# Minibinder mutations against a bacterial GYD domain-containing protein

The site on this bacterial GYD domain-containing protein posed the problem of covering a largely nonpolar helical surface, where small alanines alternate with bulkier aliphatic side chains, while accommodating the polar and charged groups around it. All structures and effects of mutations described here were computed, and none was measured.

Target sequence: MAKYLFQSTYTTEGVRGLLDEGGSGRVTQTENLITRLGGRLESFYFAFGGADVYLIVDLPDNATAAAIALVATASGAVRTKTVVLLTPEEIDRAAQQKVSFRPPGAQ

Starting binder, 63 residues: SDDEELEREFGFSAKFAKKVRKVTRIFYETLGFSLSDEEVVELARAALQVAAENPPVYAPLAQ

Computed backbone of the complex, before any changes:
């Protein structure tokens, strides 16, 4: 499981779908999609002044996140930016790792 | 297979093409569509085309 932020902006076609479904309907559909893909929807907010939607999800891997972004974009409903998120604990582990490096051919 | 054909057409791995095809089916079925296998492949082709047109964003993730 990794954590992702999707920042989505509706196209004209996507706005028509949103008006038809409502905000609560969109959240329900998104949660159903994420769950069926083995993930969990952590948060979903509509916004003004940047992207139209900010959502945080847990997904099995980067390939799943990339596939969702591609399929959503190709549907014509949204343009989406995907950001891989790291927890503070993941940063702590990275900061504590020692890297032993011996270049190929070094004797 | 359809995933190997998509690999030849776009250069993404058959493994990633299979992931896109699975996500495509679930995406549209969640929206209430009932899709044949052929329709899923054509919609997955559209998604892979987006990746081919934007390779710096998607290429590292397509493995």
């Amino acid at each position: 499981m990794a954590k992702y932020l999707f920042q989505s902006t509706y196209t004209t076609e996507g706005v028509r779908g949103l008006l038809d479904e409502g905000g609560s309907g969109r959240v329900t559909q998104t949660e159903n999609l994420i769950t069926r893909l083995g993930g969990r929807l952590e948060s979903f907010y509509f916004a003004f002044g940047g992207a139209d939607v900010y959502l945080i999800v847990d997904l099995p891997d980067n390939a799943t996140a990339a596939a969702i972004a591609l399929v959503a974009t190709a549907s014509g409903a949204v343009r989406t930016k995907t950001v891989v998120l790291l927890t503070p604990e993941e940063i702590d582990r990275a900061a504590q790792q020692k890297v032993s490096f011996r270049p190929p051919g070094a004797q | 297979s359809d995933d190997e054909e998509l690999e030849r057409e776009f250069g993404f791995s058959a493994k990633f093409a299979k992931k896109v095809r699975k996500v495509t089916r679930i995406f549209y079925e969640t929206l209430g569509f009932s899709l044949s296998d052929e329709e899923v492949v054509e919609l997955a082709r559209a998604a892979l085309q987006v990746a081919a047109e934007n390779p710096p964003v998607y290429a590292p993730l397509a493995q």

In the starting model, the binder met the target with helices 2, 3 and 4. Each variant was made from the working design, meaning the best one so far, and compared with it.

1. Phe16Ile replaced a ring in binder helix 2 that lay against target Ala63, Ala66 and Leu70. When modeled, the mutation appeared to impair binding, and it was dropped. Ile16 only grazed target Ala63, suggesting that the shorter, branched side chain could not span this patch.

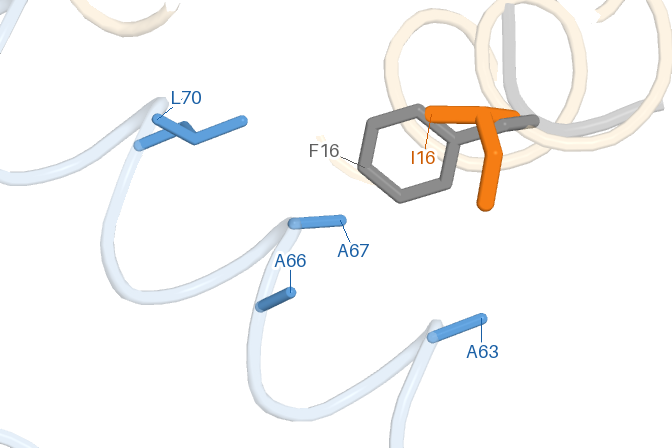
Phe16Ile is shown with the old side chain in gray, the new one in orange, and target Ala63, Ala66, Ala67 and Leu70 in blue. The close-ups each come from a single predicted structure, whose polar contacts are dashed; the text follows the consensus of the predictions, so the two can differ.

2. Val50Phe and Tyr58Asn were introduced together. Binder Val50, in helix 3, had touched target Leu70, Thr73 and Ala74, while Tyr58, in helix 4, also met Leu70. The predicted verdict was weaker binding, and neither mutation was kept. Phe50 retained only target Thr73, and Asn58 had no lasting contact. Uncovering Leu70 was a plausible cost, though the two mutations' shares could not be separated.

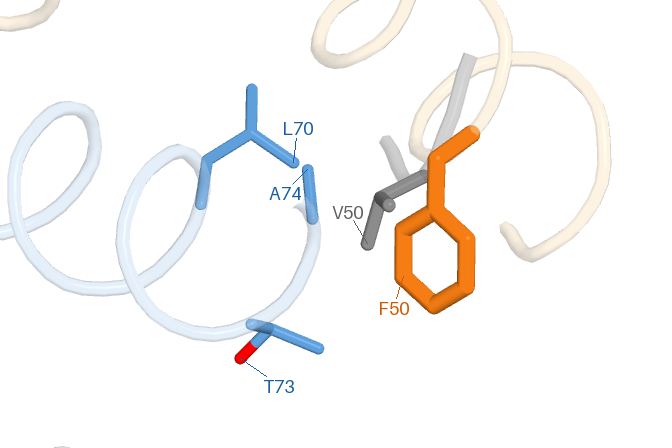
Val50Phe is shown beside target Leu70, Thr73 and Ala74.

3. Phe27Tyr added a hydroxyl to a helix 2 ring nestled among target Leu33, Val71, Ala72 and Ser75. It left the binder's predicted hold about as it was, so Phe27 stayed. Tyrosine kept those contacts and formed a hydrogen bond to target Ser75, which may only have repaid the cost of removing the hydroxyl from water.

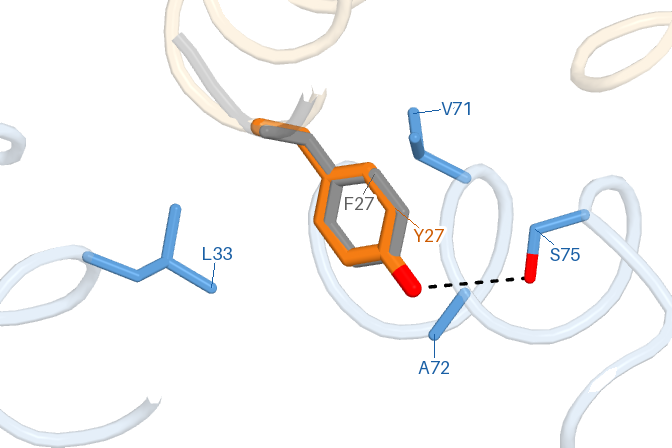
Phe27Tyr is shown with target Leu33, Val71, Ala72 and Ser75.

4. Thr30Asp changed a helix 2 residue that rested on target Asn32 and Leu33 and hydrogen-bonded to Arg36. In the model it appeared to impair binding severely, and it was discarded. Asp30 made a salt bridge with target Arg36 and a backbone hydrogen bond to Gln29, but the packing was gone. The charge pair probably could not compensate for placing a carboxylate beside a nonpolar surface.

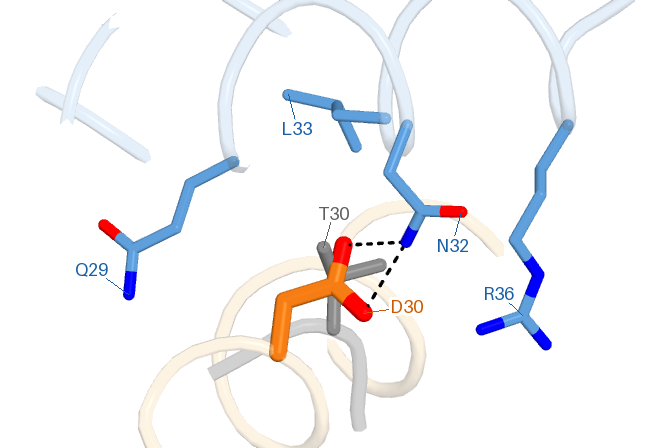
Thr30Asp is shown with target Gln29, Asn32, Leu33 and Arg36.

5. Lys19Arg and Arg21Lys exchanged basic residues in binder helix 2. Lys19 had touched target Ala63 and hydrogen-bonded to Thr64, whereas Arg21 had no regular partner on the target. The computed verdict was improved binding, and this variant became the working design. Arg19 preserved the lysine's contacts and added a salt bridge to target Asp61, while Lys21 stayed off the interface. The bridge was a likely explanation, but neither mutation was tested alone.

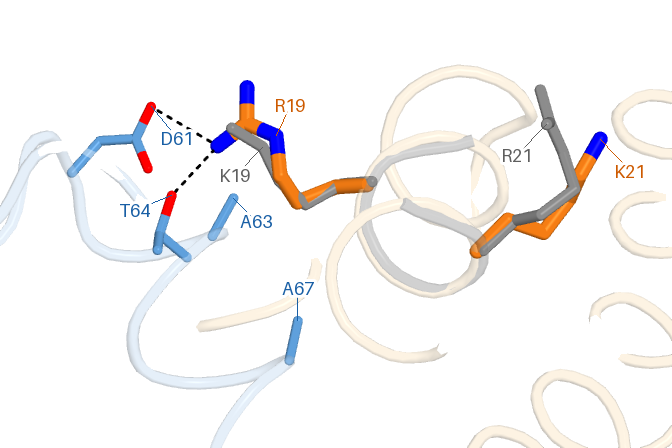
Lys19Arg and Arg21Lys are shown with target Asp61, Ala63, Thr64 and Ala67.

6. Ala47Val enlarged a helix 3 residue seated against target Leu70 and Val71. It left the predicted hold far looser and was rejected. Val47 additionally reached target Ala74, but binder Val20, Thr30 and Val50 lost their respective contacts with target Ala67, Leu33 and Leu70. The extra bulk seemed to prop the surfaces apart.

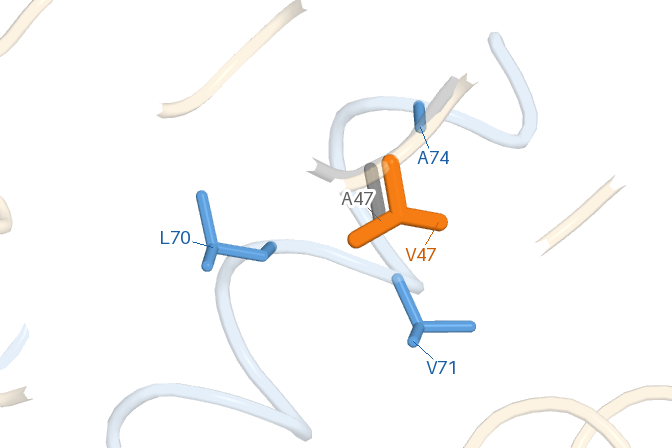
Ala47Val is shown beside target Leu70, Val71 and Ala74.

7. Phe27Leu and Thr30Tyr altered adjacent turns of binder helix 2. Phe27 had contacted target Leu33, Val71, Ala72 and Ser75, while Thr30 by then lay against target Gln29 and Leu33 and hydrogen-bonded to Arg36. Modeled together, they appeared to impair binding greatly, and both were dropped. The binder could not be placed reliably, so contacts offered no explanation.

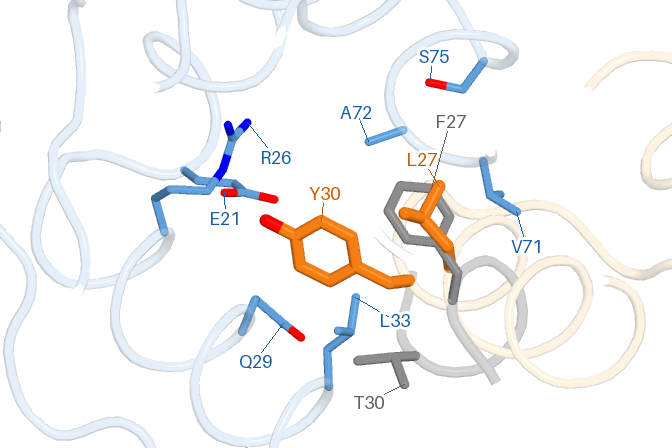
Phe27Leu and Thr30Tyr are shown with target residues including Gln29, Leu33, Val71 and Ser75.

8. Val20Ile lengthened a helix 2 side chain that touched target Ala67. The prediction was essentially no change in binding, and Val20 was retained. Ile20 reached target Leu70 as well, but binder Phe16 lost contact with target Ala63 and Ala66. The gain and loss may have canceled.

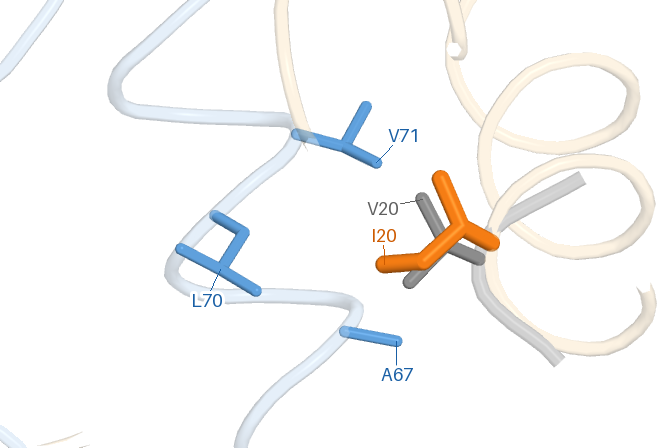
Val20Ile is shown with target Ala67, Leu70 and Val71.

9. Leu43Gly removed a helix 3 side chain that had no persistent contact with the target. It left the predicted hold tighter and was carried forward. Gly43 also lay outside the interface, so direct contacts did not explain the gain. A shift in the binder's own packing was possible, although glycine usually destabilizes helices.

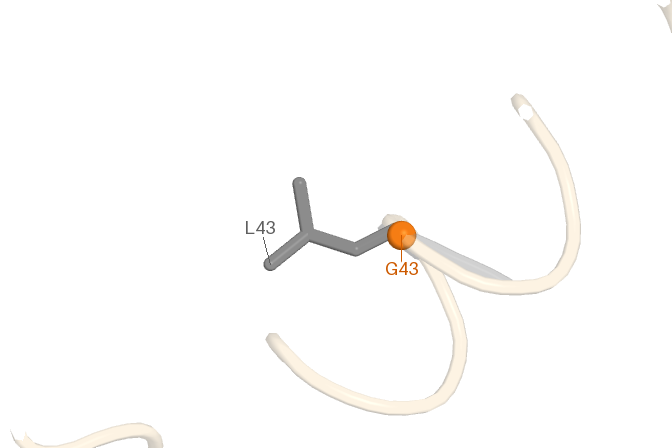
Leu43Gly is shown with no target residue close enough to draw.

10. Phe16Val put a small branched residue in place of the binder ring covering target Ala63, Ala66 and Leu70. Modeling indicated a large loss of binding, and Phe16 stayed. Val16 failed to hold any target contact, and binder Val20 lost target Ala67. Together with the isoleucine variant, this suggested that position 16 needed the ring's reach.

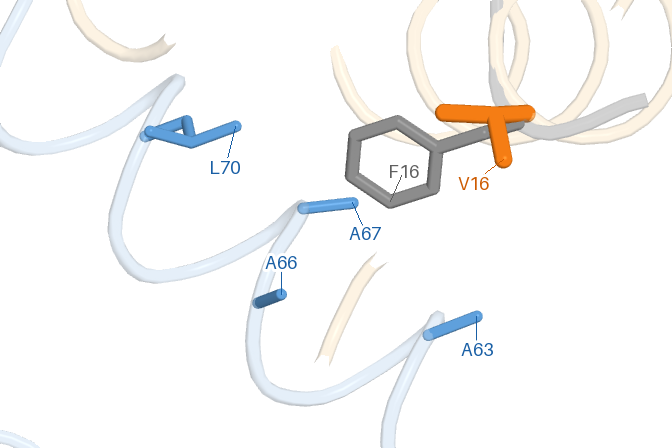
Phe16Val is shown with target Ala63, Ala66, Ala67 and Leu70.

11. Ala47Phe introduced a ring where the binder's methyl group met target Leu70 and Val71. The predicted verdict was severe impairment, and the mutation was discarded. No dependable arrangement of the complex emerged. As with valine here, lack of room was the likely cause.

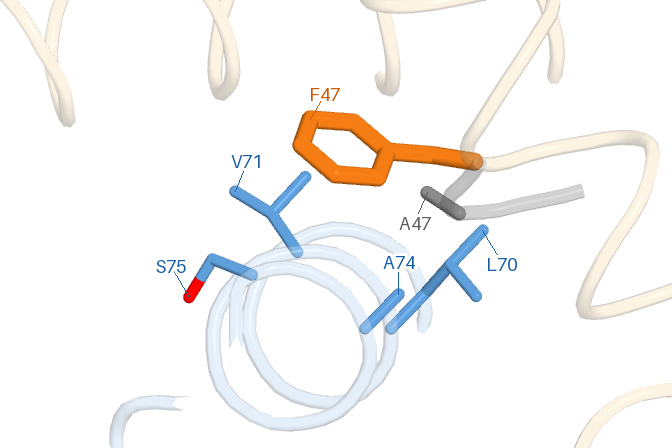
Ala47Phe is shown with target Leu70, Val71, Ala74 and Ser75.

12. Ile26Trp replaced a helix 2 residue lying against target Arg36 and Leu37. It left the computed hold much looser, so Ile26 remained. The binder's placement became too uncertain to assign contacts, perhaps because the indole was too large for the space.

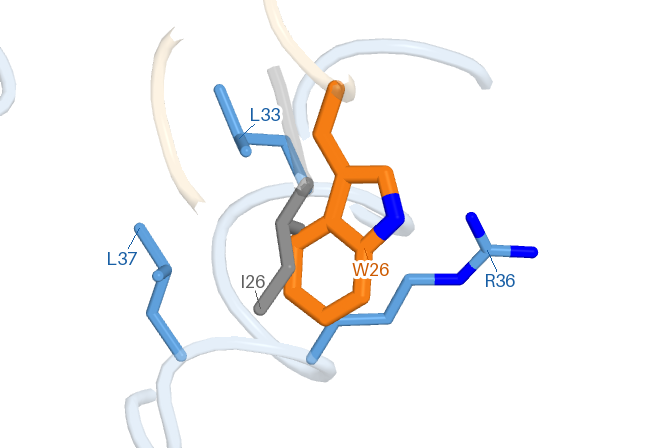
Ile26Trp is shown beside target Leu33, Arg36 and Leu37.

13. Pro55Arg changed a helix 4 residue with no consistent target contact. When modeled, it appeared to enhance binding, and it joined the working design. Arg55 found no stable partner on the target either, leaving the gain unexplained by contacts. Removing proline's backbone constraint might have helped helix 4 settle.

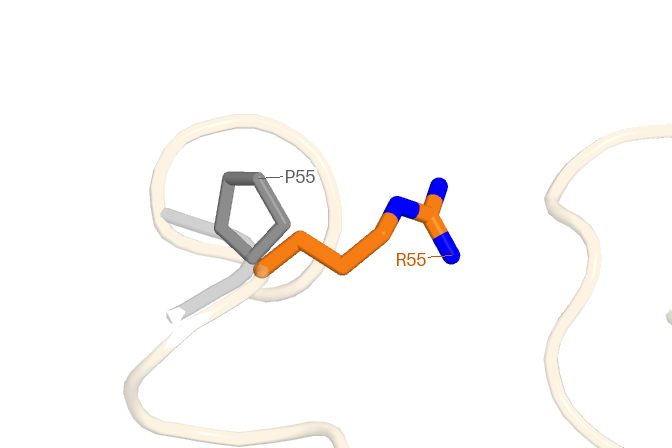
Pro55Arg is shown with no target residue near enough to include.

14. Arg8Lys and Leu31Met came together. Binder Arg8, in helix 1, lay off the interface, and Leu31, in helix 2, only brushed target Glu21 and Gln29. The computed verdict was little or no change, and neither was kept. Lys8 remained out of contact and Met31 grazed target Gln29. Binder Thr30 lost its contact with target Gln29 and its hydrogen bond to Arg36, suggesting that these were not essential.

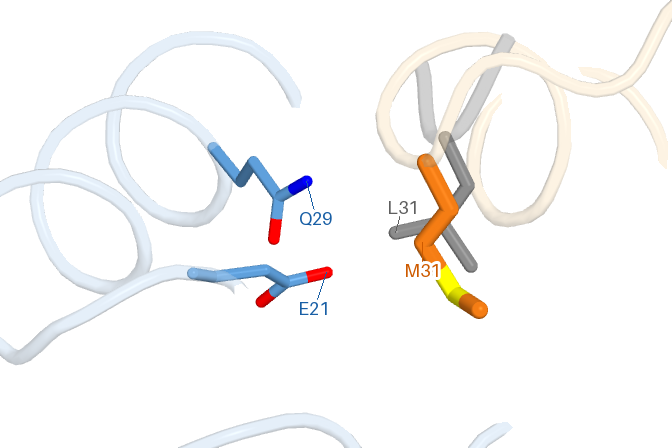
Leu31Met is shown with target Glu21 and Gln29.

15. Phe27Ile and Thr30Trp replaced the binder ring among target Leu33, Val71, Ala72 and Ser75, and the threonine that met target Gln29, Asn32, Leu33 and Arg36. The pair left the predicted hold looser and was dropped. Ile27 touched target Ile68 and Val71, while Trp30 lay against target Tyr10, Arg26, Gln29 and Leu33 and hydrogen-bonded to the target's own Thr30. Binder Thr24 and Tyr28 gained contacts, but binder Phe16 lost target Ala66 and binder Val23 lost target Leu37. The binder seemed to have shifted into a less favorable fit, for which neither mutation alone could be blamed.

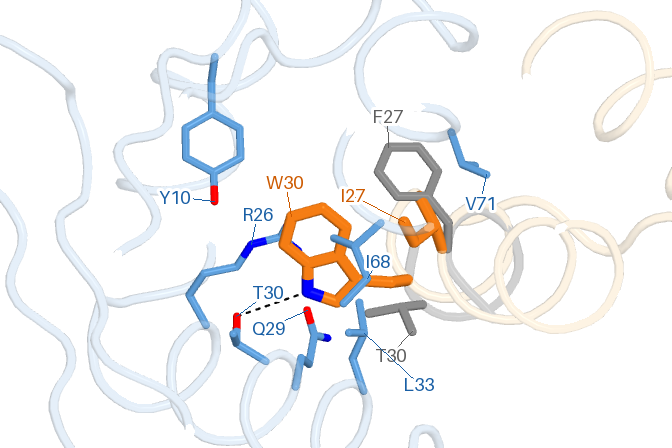
Phe27Ile and Thr30Trp are shown with the old binder laid onto the new pose, beside target Tyr10, Arg26, Gln29, Thr30, Leu33, Ile68 and Val71.

16. Arg19Asn and Leu61Gln introduced amides in binder helices 2 and 4. Arg19 had paired with target Asp61, touched Ala63 and hydrogen-bonded to Thr64. Binder Leu61 had rested on target Asn62 and Ala66, with a hydrogen bond between its backbone and that of Ala63. In the model, binding appeared greatly impaired, and both were rejected. Asn19 made only a hydrogen bond to the target's Ala63 backbone, Gln61 disengaged, and binder Tyr58 lost target Leu70. This end of the interface probably loosened, though the individual effects were not resolved.

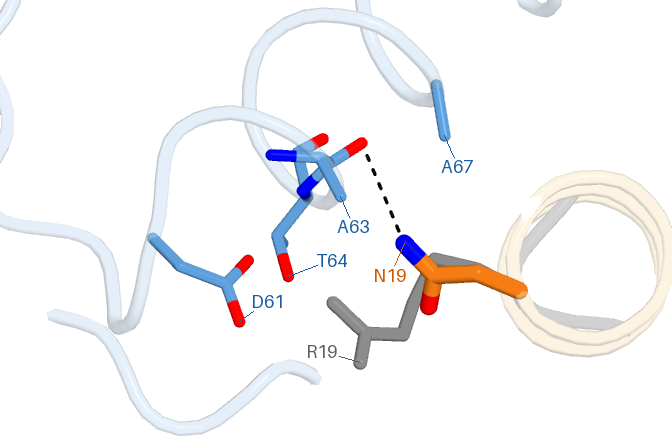
Arg19Asn is shown with target Asp61, Ala63, Thr64 and Ala67.

17. Leu31Phe enlarged the binder residue that skimmed target Glu21 and Gln29. The predicted verdict was no appreciable change, and Leu31 stayed. Phe31 settled against target Gln29, but covering this polar residue apparently added little.

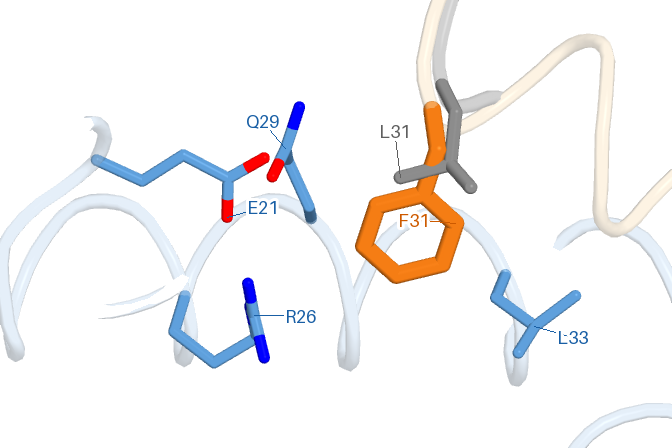
Leu31Phe is shown with target Glu21, Arg26, Gln29 and Leu33.

The best design carried Lys19Arg, Arg21Lys, Leu43Gly and Pro55Arg. It was predicted to bind far better than the starting binder, and its confidently modeled interface also included a salt bridge from binder Glu29 to target Arg36.

Final sequence: SDDEELEREFGFSAKFAKRVKKVTRIFYETLGFSLSDEEVVEGARAALQVAAENRPVYAPLAQ

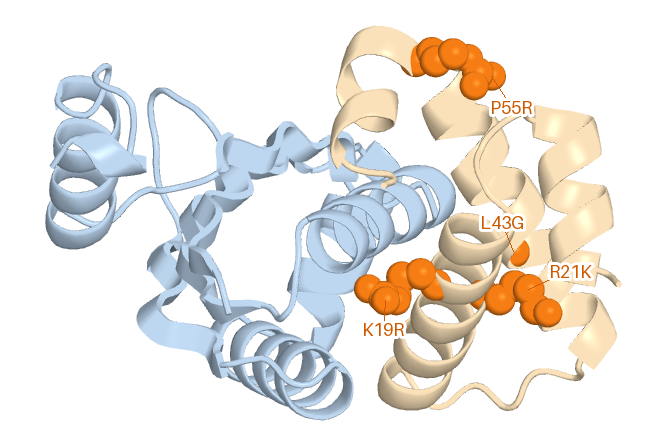
The final complex is shown with the target in pale blue, the binder in pale orange, and side chains that differ from the start as orange spheres.

Overall, the predictions favored a closely fitted nonpolar face built on binder helix 2. Position 16 did best with phenylalanine over target Ala63, Ala66 and Leu70, and position 27 accepted phenylalanine or tyrosine between target Leu33 and Val71. Valine or isoleucine suited position 20, and isoleucine suited 26. Binder Val23, never varied, lay against target Leu37, Ala67, Ile68 and Val71. In helix 3, position 47 favored a small alanine, while binder Val50 and Ala51 joined Tyr58 of helix 4 in covering target Leu70.

At the edges, the favored binder had Arg19 by target Asp61, Thr30 by target Leu33 and Arg36, and Leu61 by target Asn62 and Ala66. Binder Gly43 and Arg55 helped predicted binding without steady contacts of their own. The predictions argued against shrinking binder position 16, enlarging 47, and placing tryptophan at 26 or aspartate at 30. They also disfavored trading the ring at 27 for one at 30, and paired changes that stripped contacts from positions 50 and 58 or 19 and 61. New contacts brought no predicted benefit when they came at the expense of existing packing.